The binder covered a patch of a GIY-YIG domain-containing protein from Xenopus laevis, where a helix mixing charged and hydrophobic side chains runs beside a stretch of loops and short helical turns.

Target sequence: MYRCKGCAQCRYVLTGPVFDHPHRDQKYQIRGYNTCDTNFAVYMLVCPCGLVYVGETTQKVKDRFSQHRSTIHTGNRSLSVSRHCLEQGHTSDELKFRVIQHVPPLKRGGDRALALKRAEVKWIDRLGTLSPQGLNRDFDLHLFL

Starting binder: QKDFWKDVEEAKELIPKIENPKLAKLFKKLLEEAKKESGDGDEEDIAILIRIIERIIPLRKQQ

In silico complex, binder last:
Amino acid sequence: MYRCKGCAQCRYVLTGPVFDHPHRDQKYQIRGYNTCDTNFAVYMLVCPCGLVYVGETTQKVKDRFSQHRSTIHTGNRSLSVSRHCLEQGHTSDELKFRVIQHVPPLKRGGDRALALKRAEVKWIDRLGTLSPQGLNRDFDLHLFL
Amino acid sequence: QKDFWKDVEEAKELIPKIENPKLAKLFKKLLEEAKKESGDGDEEDIAILIRIIERIIPLRKQQ
Repeated sequence: MYRCKGCAQCRYVLTGPVFDHPHRDQKYQIRGYNTCDTNFAVYMLVCPCGLVYVGETTQKVKDRFSQHRSTIHTGNRSLSVSRHCLEQGHTSDELKFRVIQHVPPLKRGGDRALALKRAEVKWIDRLGTLSPQGLNRDFDLHLFL
Repeated sequence: QKDFWKDVEEAKELIPKIENPKLAKLFKKLLEEAKKESGDGDEEDIAILIRIIERIIPLRKQQ
């Protein structure tokens, strides 16, 4: 992933073409050119304690990340990432992110948002990010969370 | 590939055990999409769904 160099979220970007599995000595390649402006993306939030959250966004990843940071400094304890950060004393400035997959437009049409959810579920399983090993909860897969 | 269709039937039995109806509906949609992808190297998709569903259904976690 690369910084767009034109937004307030660039300093929180975990740059590079690879990322590590959170629990194993395994590396994954990030395909394509992905920046803060990438939309229809599966992304990874990394807490300073090492716990990981996997999410998806149809909007630009910088805007979704800004929302995650806002939930922390407004004290919202109803969401998995912000509750963890508030309970552990992590600040919104300590959270980092990267795009791990872009879901392109479907060649034959169809439900791109569902394809994005499918990609998210596969990464959650692959990376083992469900609680307690990571920050994902079952309601985080809910379409209207 | 009889393991694929065995996994499809297992997922169909597990999905109704999901307490959240919107989450159950999501997994129904994901199962149908994974069935369309059979033969394209996405055979693991159904197994992934089963693993995730088993982590979120409450009856097994209360034991």

This 63-residue minibinder met the target with its second and third helices. Each variant was made from, and compared with, the best design so far. All structures were modeled, and the effects on binding are estimates that no experiment has tested.

## Variant 1: position 34

The first mutation was A to V at position 34 in helix 2, where alanine had no consistent contact with the target. It was predicted to boost binding and was kept. V34 only grazed the target's R118, so contacts alone explain little of the gain.

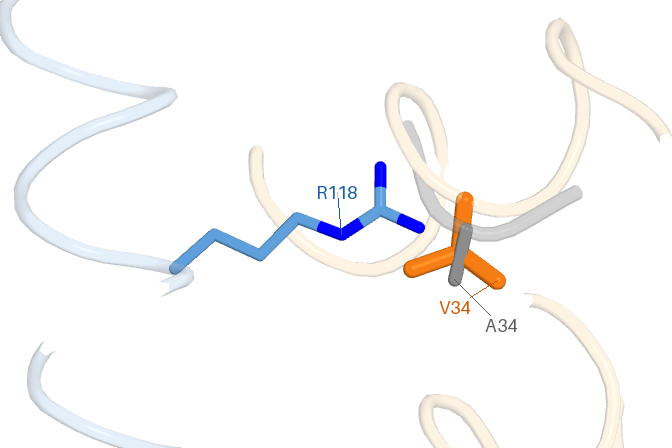
A to V at position 34 beside target R118, with the old side chain gray, the new one orange and the target blue. Only one of the repeated predictions is pictured each time, with dashes for its possible hydrogen bonds; the text counts only contacts that most of the models share.

## Variant 2: positions 23, 29 and 45

Helix 2 received L to I at position 23 and K to R at position 29, and helix 3 received D to E at position 45. On the target, L23 had rested against D138 and L141, K29 against L114, and D45 had formed salt bridges with R118 and K122.

The variant came out ahead in the prediction, and all three mutations were carried forward. Those contacts persisted, while R29 added a salt bridge to the target's D111 and the longer E45 lay against R118. Either addition could have helped, but neither was isolated.

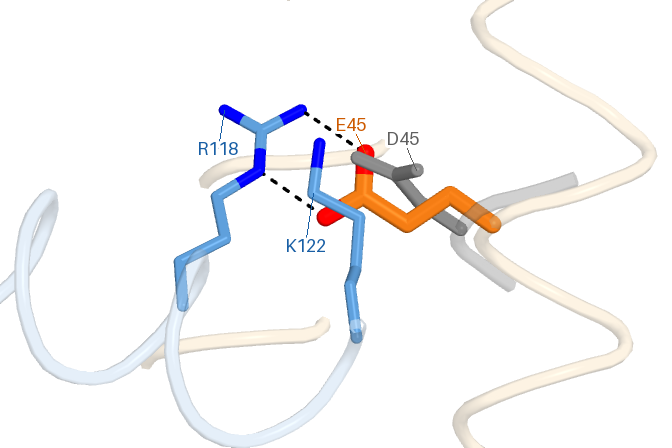
D to E at position 45, with target R118 and K122.

## Variant 3: positions 27 and 52

F to Y at position 27 in helix 2 came with I to L at position 52 in helix 3. The old residues had touched the target's L141 and D125, respectively. The pair was predicted to diminish binding sharply and was dropped. Y27 scarcely reached L141, L52 shifted to the target's V121 and L141, and the binder's R55 lost its hydrogen bond to Q133. A hydroxyl may be unwelcome beside hydrophobic L141, though leucine's different branching could also have mattered.

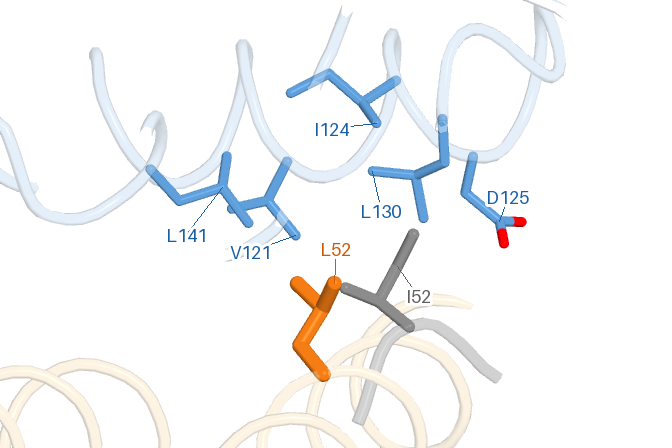
I to L at position 52, with target V121, D125 and L141.

## Variant 4: position 34

V to E at position 34 replaced the valine that grazed the target's R118. This variant came out behind in the prediction, so valine stayed. E34 formed a salt bridge with R118, but the binder's E45 stopped lying against that arginine. With binder E37 and E45 already nearby, another acid may have crowded the site with negative charge.

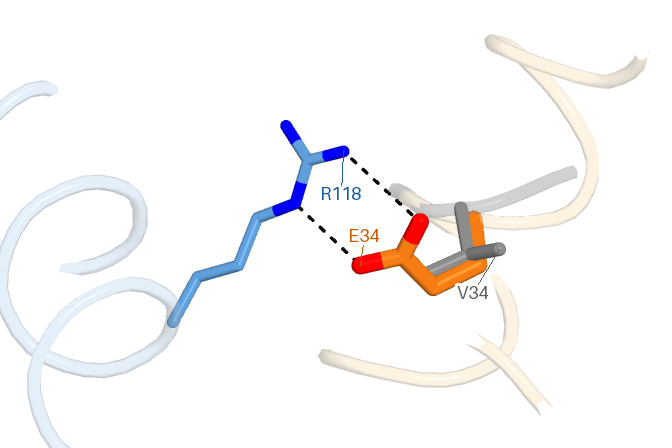
V to E at position 34, with target R118.

## Variant 5: position 45

E to V at position 45 changed the residue that bridged the target's R118 and K122. Predicted binding diminished greatly, and glutamate was retained. V45 still touched both residues but could not pair with their charges. The binder's D42 took up salt bridges to both, apparently without compensating, which suggests that the acid's exact placement mattered.

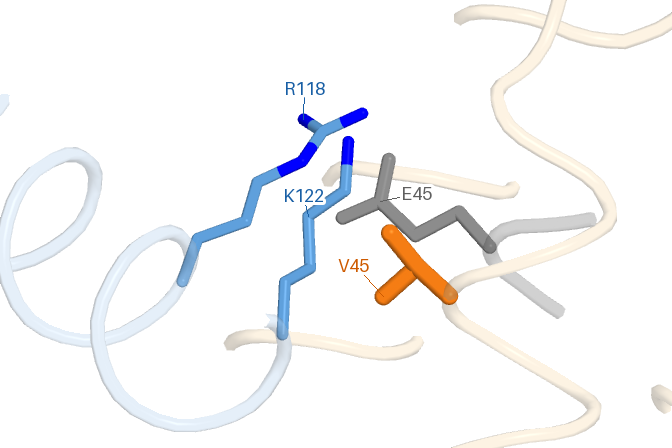
E to V at position 45, with target R118 and K122.

## Variant 6: positions 22, 45 and 52

This variant combined K to Y at position 22 in helix 2, E to D at position 45 and I to D at position 52. On the target, K22 had touched H142, E45 had paired with R118 and K122, and I52 had rested against D125.

It fell far behind in the prediction and was discarded. The binder could not be placed reliably, leaving its new contacts unknown. Repulsion between D52 and the target's D125 is a plausible cause, though the mutations cannot be separated.

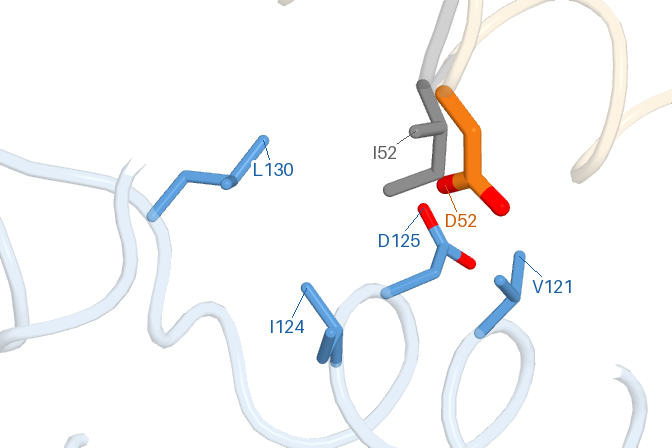
I to D at position 52, overlaid on the earlier pose, with target V121, I124 and D125.

## Variant 7: position 22

K to H at position 22 altered the side chain lying against the target's H142. Predicted binding was essentially unchanged, and lysine stayed. H22 made the same contact, suggesting that it did not depend on lysine's charge.

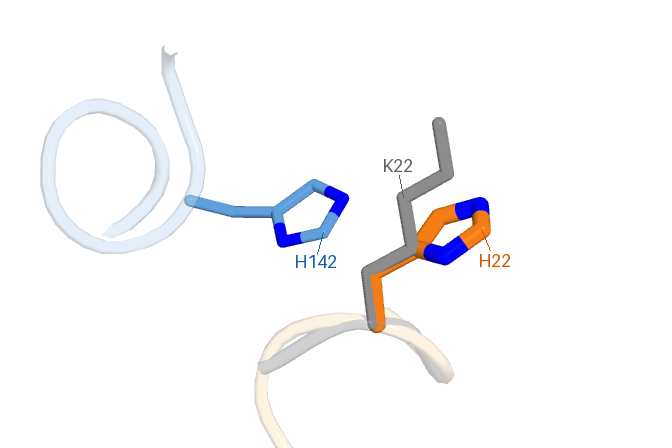
K to H at position 22, with target H142.

## Variant 8: positions 27, 30 and 34

Helix 2 took F to Y at position 27, L to E at position 30 and V to Q at position 34. F27 had touched the target's L141, L30 had lain against L114 and R118, and V34 had grazed R118. Together they were predicted to diminish binding severely, and none was kept. No dependable model of the complex emerged. Making three hydrophobic positions more polar may have disrupted this face of the helix.

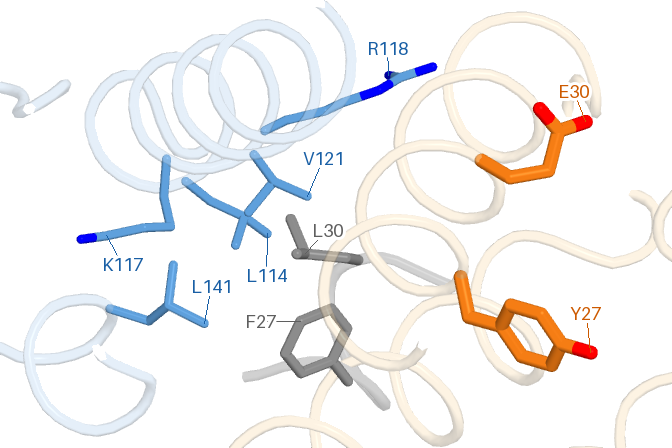
L to E at position 30 and F to Y at position 27, overlaid on the earlier pose, with target L114, R118 and L141.

## Variant 9: positions 33 and 52

E to A at position 33 in helix 2 accompanied I to T at position 52. E33 had touched the target's L114, and I52 its D125. The variant came out about level in the prediction and was not adopted. A33 met R118, while T52 only brushed V121 and D125. Neighboring contacts rearranged, with binder I48 reaching V121, which may have offset the smaller side chains.

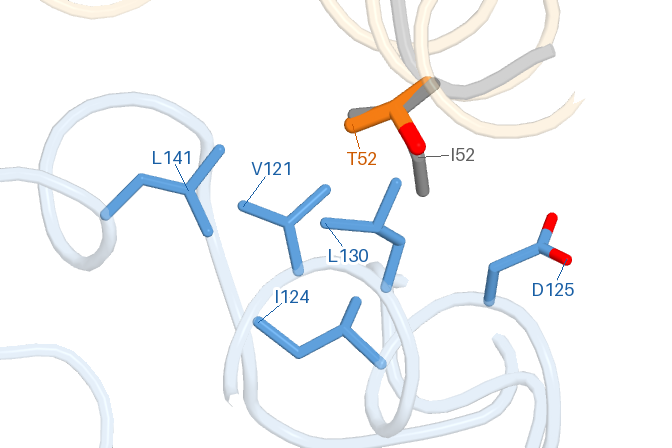
I to T at position 52, with target V121, I124 and D125.

## Variant 10: positions 20 and 27

N to D at position 20, in a loop, was paired with F to Q at position 27. N20 had lightly touched the target's H142, and F27 had rested on L141. The prediction put this variant far behind, and it was set aside. Its placement was too uncertain to read contacts from. Every variant that replaced F27 fared much worse, which points to the phenyl ring, although each carried other mutations.

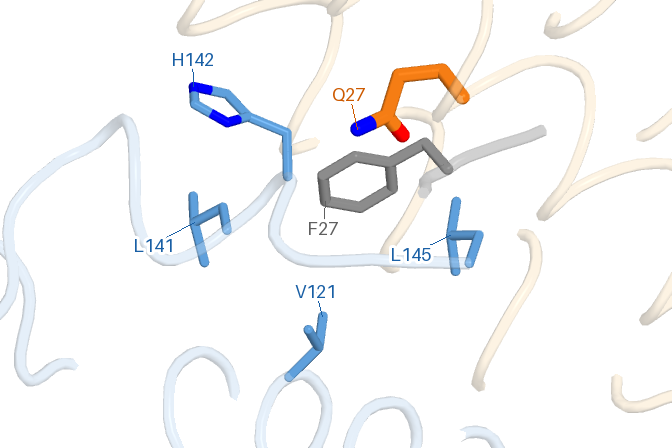
F to Q at position 27, with target V121, L141, H142 and L145.

## Variant 11: positions 59 and 60

Near the end of helix 3, L to M at position 59 and R to Q at position 60 replaced residues with no lasting target contact. The pair was predicted to boost binding and was carried forward. M59 settled against the target's L130, S131, R137 and D138, whereas Q60 only skimmed D138. Flexible methionine probably extended the interface onto the loop, though its effect was not isolated.

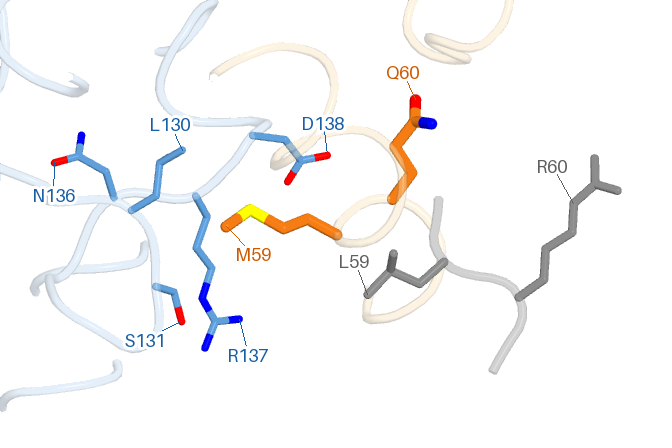
L to M at position 59 and R to Q at position 60, with the old binder overlaid on the new pose beside target L130, S131, R137 and D138.

## Variant 12: positions 20 and 52

N to S at position 20 came with I to V at position 52. By now, N20 hydrogen-bonded to the target's H142, and I52 touched I124 and D125. Predicted binding hardly moved, and neither mutation was kept. S20 barely reached H142 and V52 leaned on V121, so the hydrogen bond seemed dispensable.

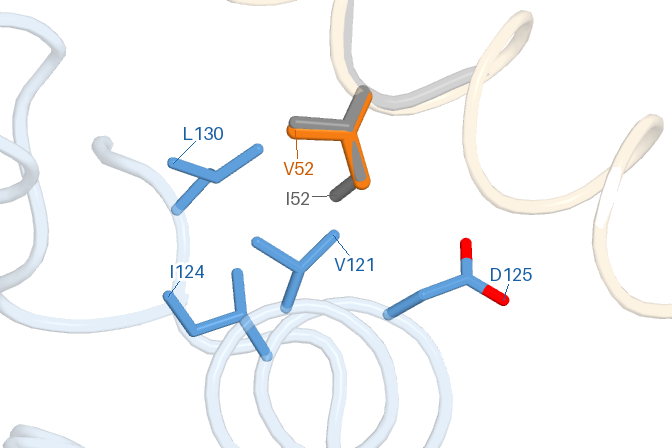
I to V at position 52, with target V121, I124 and D125.

## Variant 13: positions 29 and 60

Next came R to K at position 29 and Q to E at position 60. R29 had paired with the target's D111 and touched L114, while Q60 had skimmed D138. The prediction was roughly a tie, leaving the best design so far in place. K29 kept L114 but lost the salt bridge, and E60 sat near the like-charged D138. Both sites may be exposed enough for water to screen their charges.

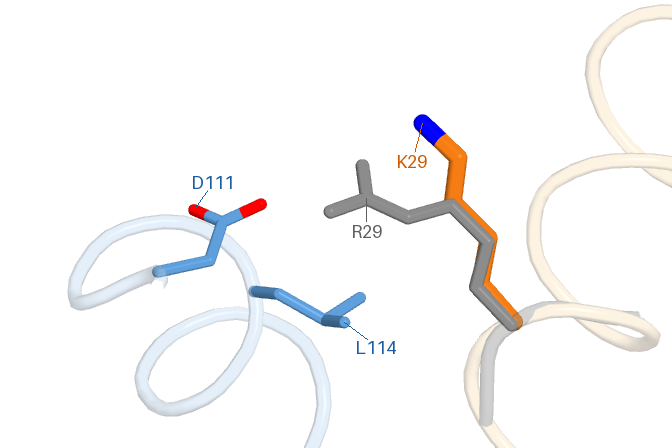
R to K at position 29, with target D111 and L114.

## Variant 14: position 52

I to V at position 52, now alone, shortened the residue touching the target's I124 and D125. It made no clear difference to predicted binding, and isoleucine remained. V52 contacted V121 and D125, suggesting that a smaller beta-branched side chain served about as well.

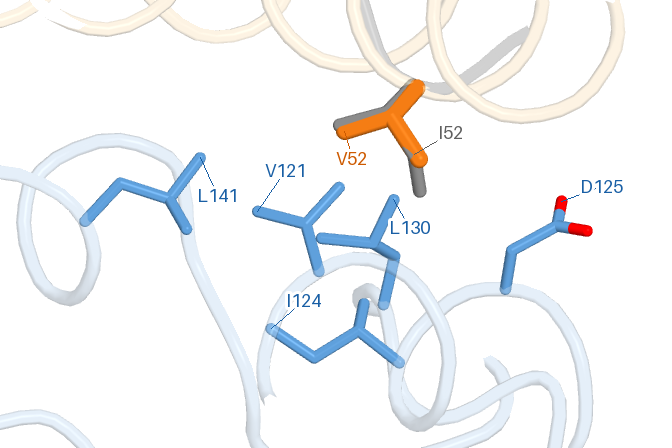
I to V at position 52, with target V121, I124, D125 and L141.

## Variant 15: positions 11 and 30

A to L at position 11 in helix 1 was combined with L to M at position 30. A11 had no regular target contact, while L30 lay against the target's L114 and R118. This variant came out ahead in the prediction, and both mutations were kept. M30 touched R118 and V121, and the binder's E33 gained contact with R118. Methionine may have fitted the target helix better, but L11, still off the interface, could have helped by steadying the binder's fold.

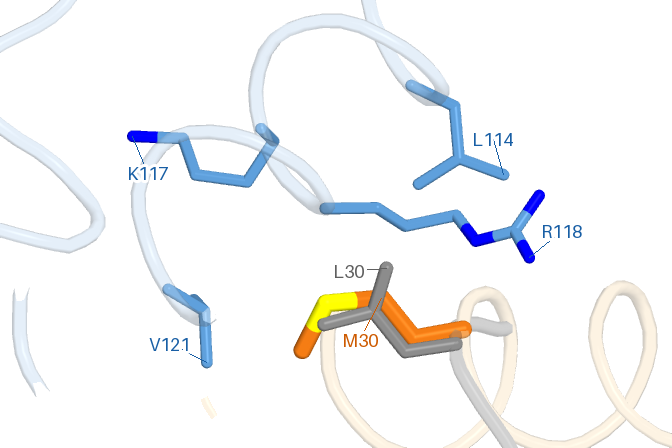
L to M at position 30, with target L114, K117, R118 and V121.

## Variant 16: position 33

E to D at position 33 shortened an acid resting against the target's L114 and R118. Predicted binding held about steady, so glutamate stayed. D33 kept both contacts and added a salt bridge to R118, perhaps of little value because that arginine already had acidic partners.

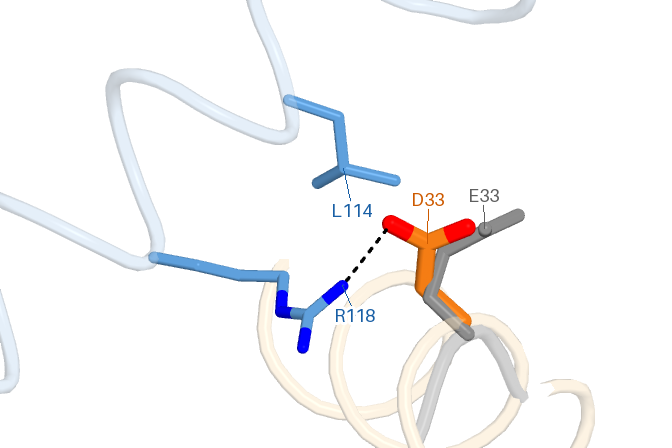
E to D at position 33, with target L114 and R118.

## The resulting design

Variant 15 was the best overall and came out far ahead of the starting binder in the prediction. It differed from the start in carrying L11, I23, R29, M30, V34, E45, M59 and Q60, and its interface was modeled with confidence.

Final sequence: QKDFWKDVEELKELIPKIENPKIAKLFKRMLEEVKKESGDGDEEEIAILIRIIERIIPMQKQQ

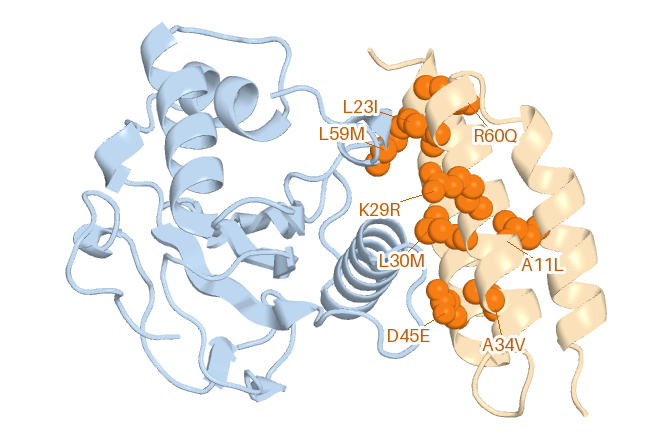
The final complex, with the target pale blue, the binder pale orange and side chains that differ from the start as orange spheres.

## What this target wants from a binder

The predictions favored an acid at binder position 45, between the target's R118 and K122, the clearest preference shown by a lone mutation. They also favored hydrophobic residues along helix 2: phenylalanine at 27 against L141, methionine at 30 against R118 and V121, and valine at 34. Methionine at 59 extended coverage around the target's L130. Support for positions 27, 30 and 59 came only from combined mutations.

Several polar contacts were never tested by mutation: binder E37 paired with target R118, binder R51 with D125, and binder R55 hydrogen-bonded to Q133 and the S131 backbone. Binder positions 22, 29, 33 and 60 tolerated modest changes, and position 52 accepted the beta-branched residues I, V and T.

The predictions argued against removing the acid at 45, adding one at 34 and, less certainly, making 27 or 30 more polar or placing an acid at 52. Further salt bridges to the target's R118 brought no predicted gain.